Scientist: The target is a DUF4833 domain-containing protein from Flavobacterium, and the binder is a 79-residue minibinder.

Target sequence: MKKIWFLLFVSLSMQAQKGYPTPTITDNHLFYIQHSKNHNTFVYEANFDDSKFDDAEPIKIHRVAYTKGGVKEELTKIQRKLAYGVDVRKLKENHYEFTLVSYPDKKLYLELGPKDKPQVKTVVNGKKMILARMYLSMEESKSIKPKVEYIDFYGIDPETKKEIKERFFMK

Starting binder: MTKKEEVKDMKKIVAVMLDENADEEIAKLYEILKKILKGKIPIDEKLLKKLEKKVKKSFLGQGYTEEDLLDMPVFVEEE

Modelled complex:
């Protein structure tokens, strides 16, 4: 089969909700997070060059501010420390376990996939996936920050190579 | 969220704000939140709402926006 087949599989794995932007996918792209309160998108990229991750900061994160026409912005200190930043633990060469600082119970694994391309693996509802997108459905909340009702995890089944979506309800 | 979990969350926000910009009102708010978590000040719904208003006012006063709060999800539930 031609290389066109392979590219079609990869490009069809990214499902975007109507009205939400799809961020630019670079060679070091890992996944992105969106939520129900606005269209801001948080993009996670491997800090990977010359076949190696940067051990001190293996994952870089930026915000795409849709309310400003899609401007790429650094995370604020509060966003990095309390929301979308990561806590990373090196497991072995080119293999890390990490979590969002705001969601420490959800383990994500940074690794090299086929052709030594960086990817993130996780398990949702007992199913393995190569993570592509998280969508956070957030409720109205009386507290200072919005509460997540469920997360839609989008990715690719590593065995079948098919797109999968798993909804995970918080409590 | 439980009231205690909400206070913990507010304390984290206030700690980051205090670290960015030393401010007497923010420091007082931080100390109150610490005393509540140590059990030295009892918490009820009225106090919780008053604290939330003060934290939000301080947050906006430092130049953050309401959009910045909407970007900050809460993943955990009370027991």
């Amino acid at each position: 089969m031609k290389k066109i087949w392979f590219l079609l599989f990869v490009s069809l794995s990214m499902q975007a909700q109507k009205g939400y932007p799809t961020p630019t996918i670079t060679d070091n792209h890992l996944f992105y997070i969106q939520h129900s309160k606005n269209h801001n998108t948080f993009v996670y990229e491997a800090n990977f060059d010359d076949s190696k991750f940067d051990d001190a900061e293996p994952i870089k994160i930026h915000r795409v501010a849709y309310t400003k026409g899609g401007v790429k912005e650094e995370l604020t200190k509060i966003q990095r420390k309390l929301a979308y930043g990561v806590d990373v633990r090196k497991l072995k060469e080119n293999h890390y376990e990490f979590t969002l600082v705001s969601y420490p119970d959800k383990k994500l694994y940074l690794e090299l996939g086929p052709k030594d391309k960086p990817q993130v693996k996780t398990v949702v509802n007992g199913k393995k996936m190569i993570l592509a997108r998280m969508y956070l459905s957030m409720e109205e909340s009386k507290s200072i920050k919005p509460k997540v009702e469920y997360i839609d995890f989008y990715g690719i089944d590593p065995e079948t190579k098919k797109e999968i979506k798993e909804r995970f309800f918080m409590k | 969220m439980t009231k205690k979990e909400e206070v913990k969350d507010m304390k984290k926000i206030v700690a980051v704000m205090l670290d960015e910009n030393a401010d007497e009102e923010i420091a007082k708010l931080y100390e109150i939140l610490k005393k509540i978590l140590k059990g030295k000040i009892p918490i009820d719904e009225k106090l919780l709402k008053k604290l939330e208003k003060k934290v939000k006012k301080s947050f906006l006063g430092q130049g953050y926006t309401e959009e910045d709060l909407l970007d900050m999800p809460v993943f955990v539930e009370e027991e």

Where do they meet?

Colleague: The site includes the target's helix around I78 and L82, its loop around I144 and K145, and a polar patch with N40 and R63. All the structures and effects we discuss are computed predictions about the interface, not measurements.

Scientist: The first mutant changes the binder from I to Y at position 13, V to Y at 55 and L to S at 70. On the target, I13 touches L82 and K145, V55 touches I144, and L70 touches K37. What happens?

Colleague: Predicted binding is reduced, so the starting design remains our baseline. Y55 and S70 keep their partners, but Y13 has no stable contact. That loss may matter, though the swaps aren't separated.

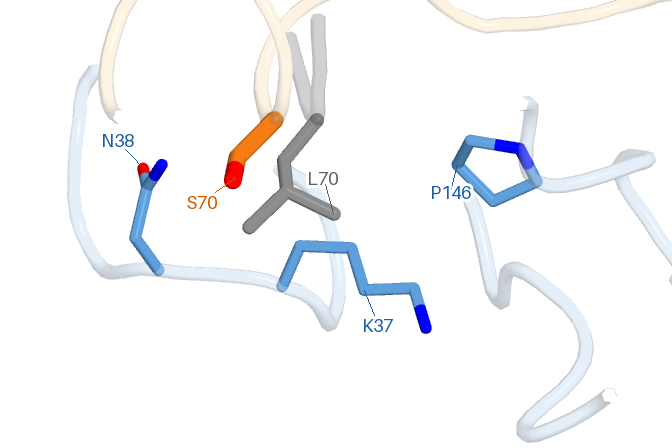
L to S at position 70 near target K37, N38 and P146, with the old side chain gray, the new one orange and target residues blue. Each close-up shows one of several predicted models, with close polar atoms joined by dashes; the description keeps to bonds found in a majority of the models.

Scientist: What about M to L at position 72, which lies against the target's I78, L82 and K145?

Colleague: The modelled interaction hardly changes, and the baseline stays. Leucine keeps I78 and K145 and trades L82 for Q79, so one bulky hydrophobic residue apparently substitutes for another.

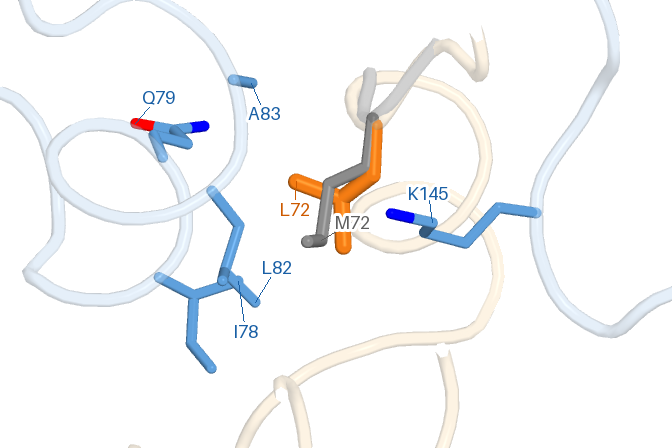
M to L at position 72, with target I78, Q79, L82 and K145.

Scientist: And V to F at position 55, beside the target's I144?

Colleague: Predicted binding is about the same, so valine stays. Phenylalanine also meets I144, suggesting room for a ring but little benefit from it.

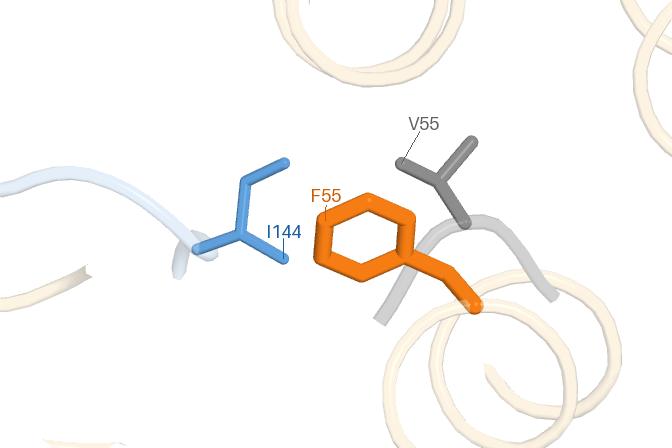
V to F at position 55, with target I144.

Scientist: Next come E to T at position 67, M to E at 72 and P to L at 73. E67 hydrogen-bonds to target N40 and T67, M72 touches I78, L82 and K145, and P73 rests on Y84 and L136.

Colleague: The modelled interaction gets weaker, and the binder shifts. E72 forms a salt bridge with target R63, L73 moves to I78, and the new threonine only grazes the target. Together, the swaps probably disturb how this segment sits.

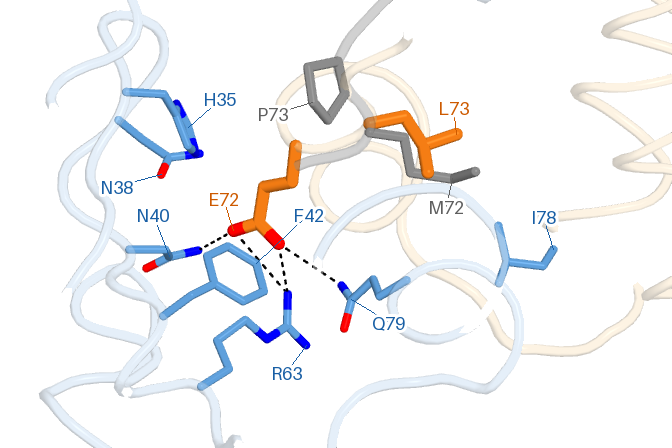
M to E at position 72 and P to L at 73 near target N40, R63 and I78, with the old binder overlaid on the new pose.

Scientist: How about E to K at position 52? The glutamate only brushes target K142, S143 and I144.

Colleague: Predicted binding is improved, and K52 joins the baseline. It hydrogen-bonds to the backbone of K142, probably helping because lysine can donate a bond that glutamate cannot.

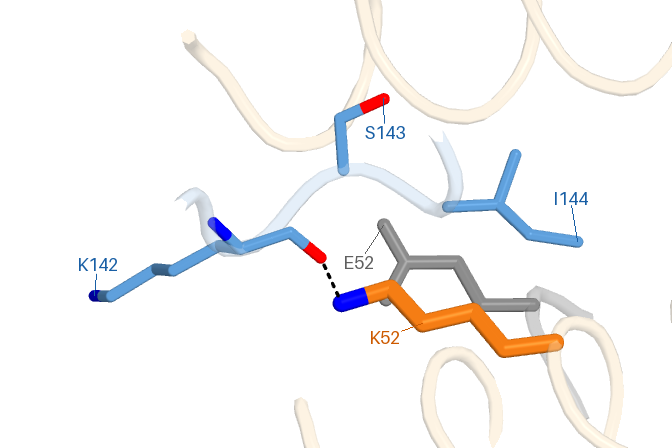
E to K at position 52, with target K142, S143 and I144.

Scientist: Now take E to W at position 45, L to I at 69 and V to R at 76. E45 has no lasting contact, L69 touches target I144, and V76 skims M170 and K171.

Colleague: That mutant has reduced predicted binding. I69 still meets I144, while W45 and R76 have no steady partners. The contacts don't explain the drop.

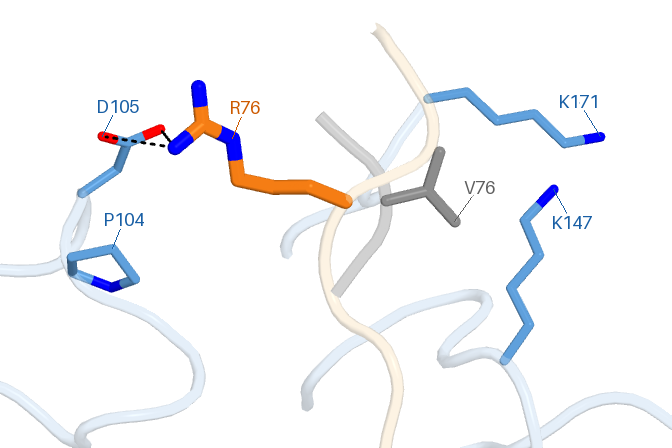
V to R at position 76, with target D105, K147 and K171.

Scientist: What of E to S at position 31, M to A at 72 and E to D at 77? E31 has no stable contact, M72 touches target I78, L82 and K145, and E77 sits near the target's similarly charged D105.

Colleague: The modelled interaction gets stronger, and all three enter the baseline. S31 stays out of contact, A72 touches target Q79, and D77 pairs with K147. The binder's P73 leaves L136 for M138, P146 and V148. A better loop fit or less repulsion could contribute, but this mutant can't distinguish them.

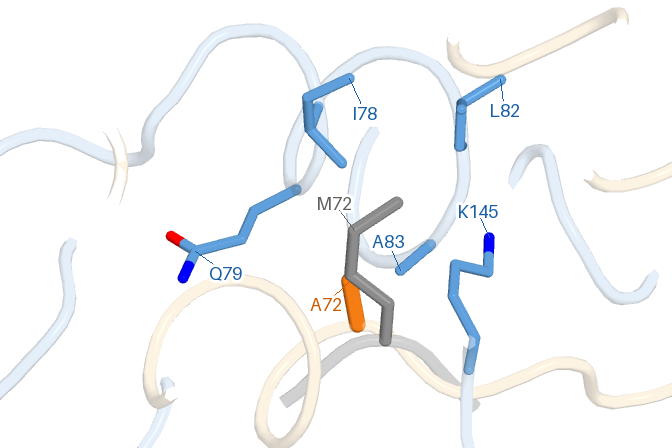
M to A at position 72, with target I78, Q79, L82 and K145.

Scientist: And D to V at position 9? The aspartate has a hydrogen bond to target S143 and a salt bridge to K145.

Colleague: Predicted binding is improved, so V9 is carried forward. It lies against K145, and the binder's M10 and I13 gain contact with I144. A continuous hydrophobic helix face may suit this loop better than a charge pair.

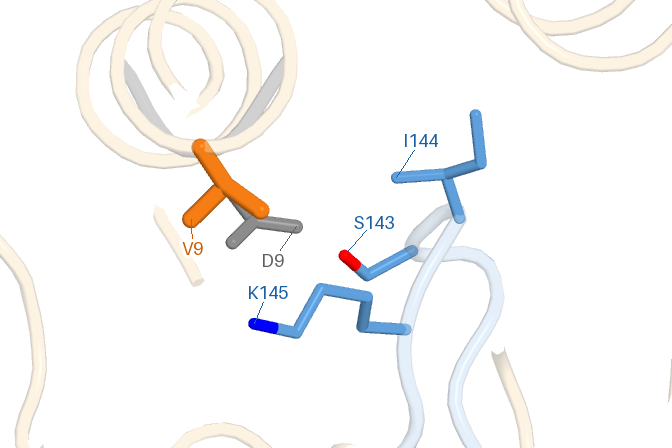
D to V at position 9, with target S143, I144 and K145.

Scientist: Consider E to N at position 6, G to A at 61 and L to D at 70. E6 touches target S143, G61 has no steady partner, and L70 touches K37.

Colleague: Predicted binding is essentially unchanged, and none is kept. N6 hydrogen-bonds to S143, A61 stays unengaged, and D70 still meets K37. The binder's I13 loses I144, so gains and losses may cancel.

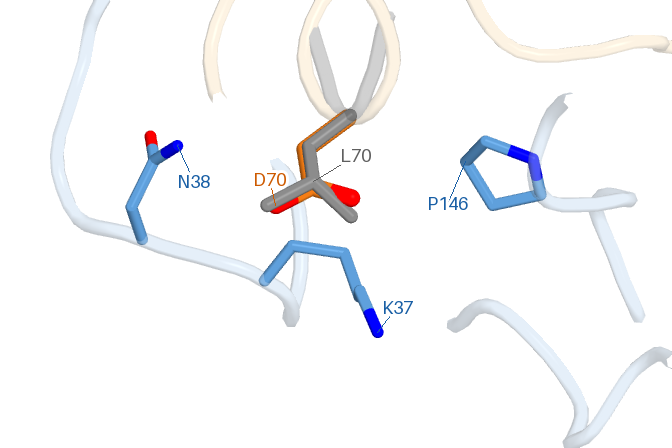
L to D at position 70, with target K37, N38 and P146.

Scientist: What does V to H at position 76 do? The valine now rests on target Y103.

Colleague: The modelled interaction holds about level, and valine stays. Histidine keeps Y103 and also reaches D105, perhaps too peripheral a contact to matter.

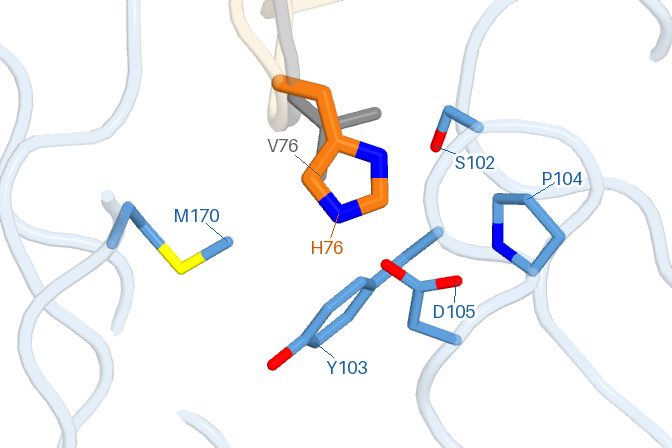
V to H at position 76, with target Y103 and D105.

Scientist: How about A to L at position 72? Alanine touches target Q79 and makes a backbone hydrogen bond with K145.

Colleague: The modelled interaction gets much weaker. Leucine touches I78, Q79 and K145, but that hydrogen bond goes, and neighbouring P73 loses target P146. Bulk probably keeps the loop from settling, which fits leucine and methionine behaving alike earlier.

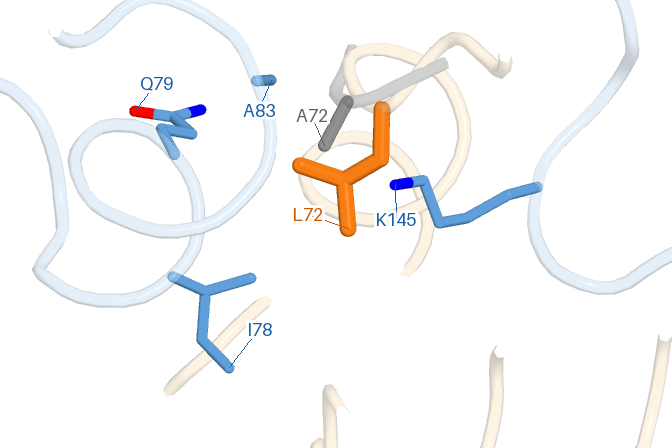
A to L at position 72, with target I78, Q79 and K145.

Scientist: And D to S at position 68, where aspartate forms a salt bridge with target R63 and touches T76?

Colleague: Predicted binding is reduced. Serine scarcely reaches T76, I78 and Q79. The binder's E67 pairs with R63 instead, apparently without making up the loss.

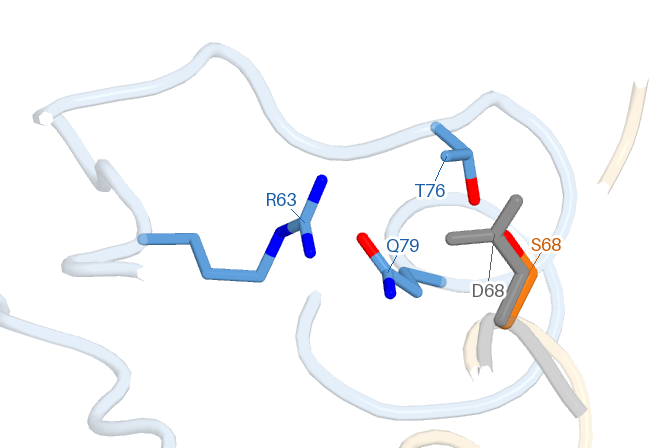
D to S at position 68, with target R63, T76 and Q79.

Scientist: What about D to N at position 77, which has the salt bridge to target K147?

Colleague: There is little change in predicted binding, and aspartate stays. Asparagine only brushes K147, so that bridge seems to contribute little.

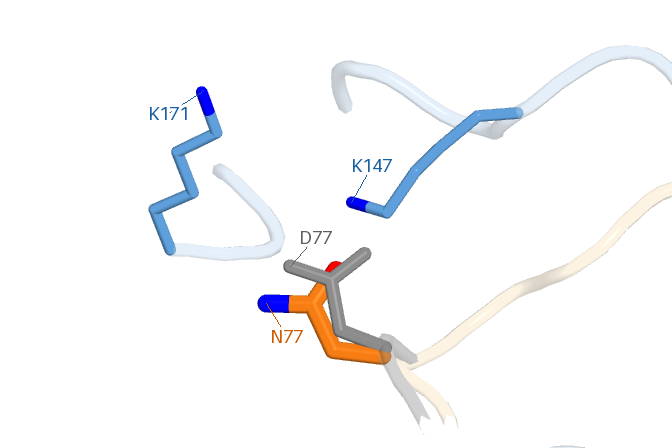
D to N at position 77, with target K147 and K171.

Scientist: Then I to E at position 13? Isoleucine now sits against target I144 and K145.

Colleague: Predicted binding is sharply reduced. Glutamate finds no stable partner, the binder's M1 and E6 lose S143, and V9 loses K145. A charge on this hydrophobic face likely loosens the helix from the target loop.

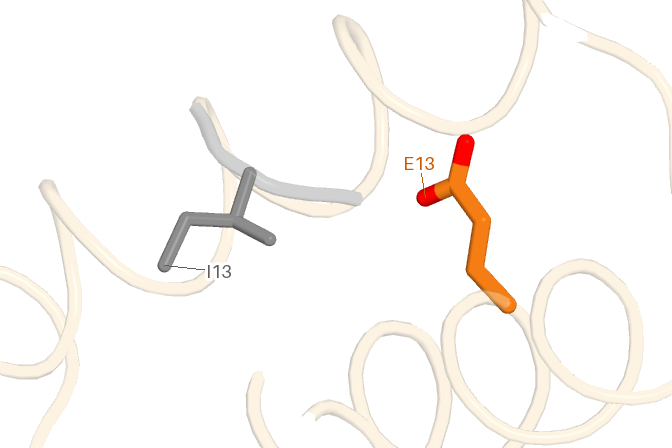
I to E at position 13, with the old binder overlaid on the new pose and no target residue near enough to draw.

Scientist: Another mutant has M to L at position 17, L to I at 70 and A to M at 72. M17 has no regular contact, L70 touches target K37, and A72 touches Q79 and bonds with K145.

Colleague: The modelled interaction gets weaker. L17 grazes I78, I70 keeps K37, and M72 spreads over I78, Q79, A83 and K145. The backbone bond and P73's contact with P146 vanish again, making bulk at 72 a plausible cause, though it isn't isolated here.

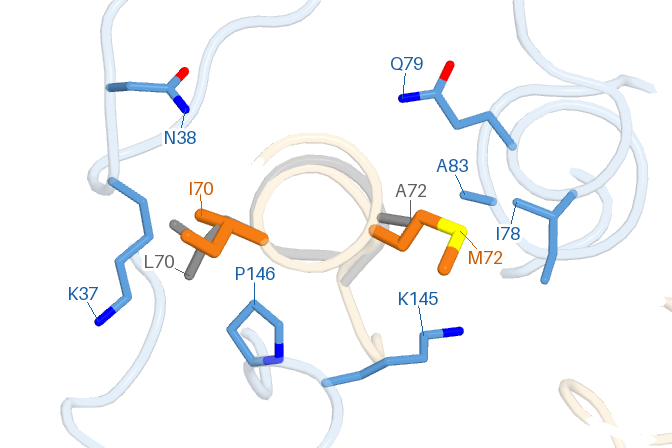
A to M at position 72 and L to I at 70, with target K37, I78, Q79 and K145.

Scientist: What follows from F to N at position 75? The ring lies among target L100, S102, Y103, L136, V148 and I151.

Colleague: A large reduction in predicted binding. Asparagine keeps only S102, hydrogen-bonding to its backbone. Nearby, the binder's V74 loses its backbone bond to V148, V76 loses Y103, and D77 loses K147. The ring probably anchors this whole stretch in a hydrophobic pocket.

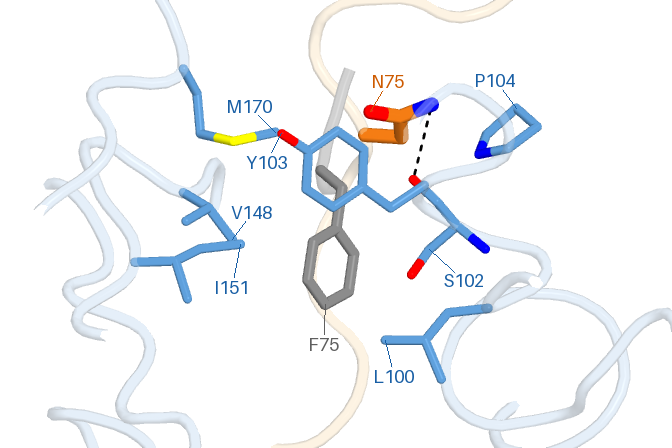
F to N at position 75, with target L100, S102, Y103, V148 and I151.

Scientist: And E to S at position 6, which leans on target S143?

Colleague: The modelled interaction gets weaker. Serine hardly reaches S143 and may be too short, since glutamate and asparagine both maintain that contact.

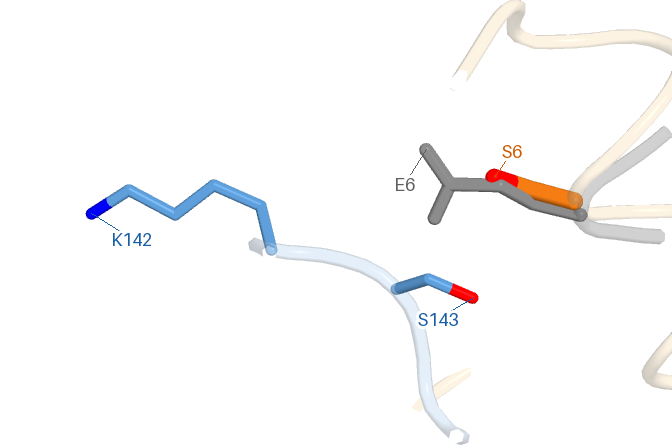
E to S at position 6, with target K142 and S143.

Scientist: How about M to Q at position 1, F to R at 59 and D to E at 68? M1 touches target S143, F59 touches I78, and D68 meets R63 and T76.

Colleague: Predicted binding is greatly reduced. The binder can't be placed reliably, so there are no new contacts to interpret. Putting a charge beside hydrophobic I78 might hurt, but any of the swaps could contribute.

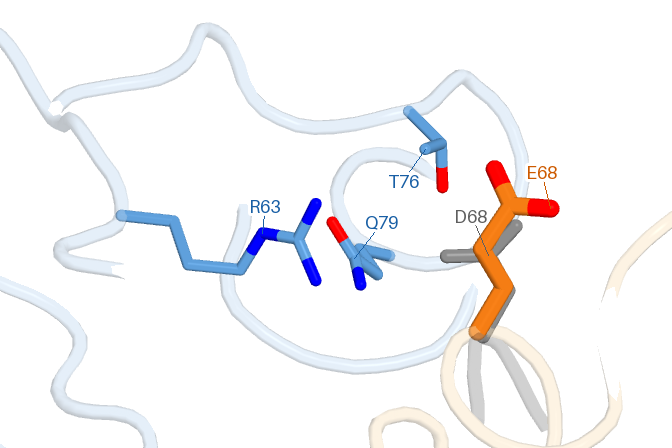
D to E at position 68, with target R63, T76 and Q79.

Scientist: Which design comes out best overall?

Colleague: The baseline carrying V9, S31, K52, A72 and D77, whose predicted binding is greatly improved over the start.

Its sequence: MTKKEEVKVMKKIVAVMLDENADEEIAKLYSILKKILKGKIPIDEKLLKKLKKKVKKSFLGQGYTEEDLLDAPVFVDEE

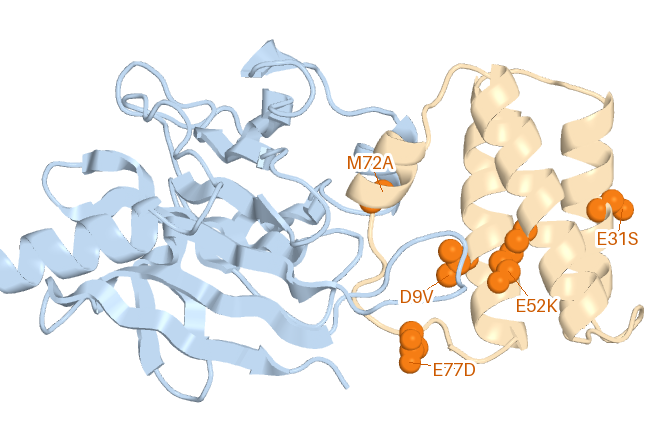
The final complex, with the target pale blue, the binder pale orange and side chains that differ from the start as orange spheres.

Scientist: So what does this target want from a binder?

Colleague: The predictions favor a large hydrophobic anchor at binder position 75 and a small residue at 72, beside the stretch where V74 pairs with the target's backbone. They favor aliphatic side chains at 9 and 13 against the target's I144 and K145 loop, lysine at 52 reaching the backbone of K142, aspartate at 68 facing R63, and enough length at 6 to touch S143. The binder's D71 also bonds with target H35, N38, N40 and R63, though no swap tests it.

They argue against bulk at 72, a charge at 13, a small polar residue at 75, and serine at 6 or 68. Binder positions 55, 76 and 77 each tolerate a single swap with no predicted gain, so an added contact or a larger side chain isn't enough in itself.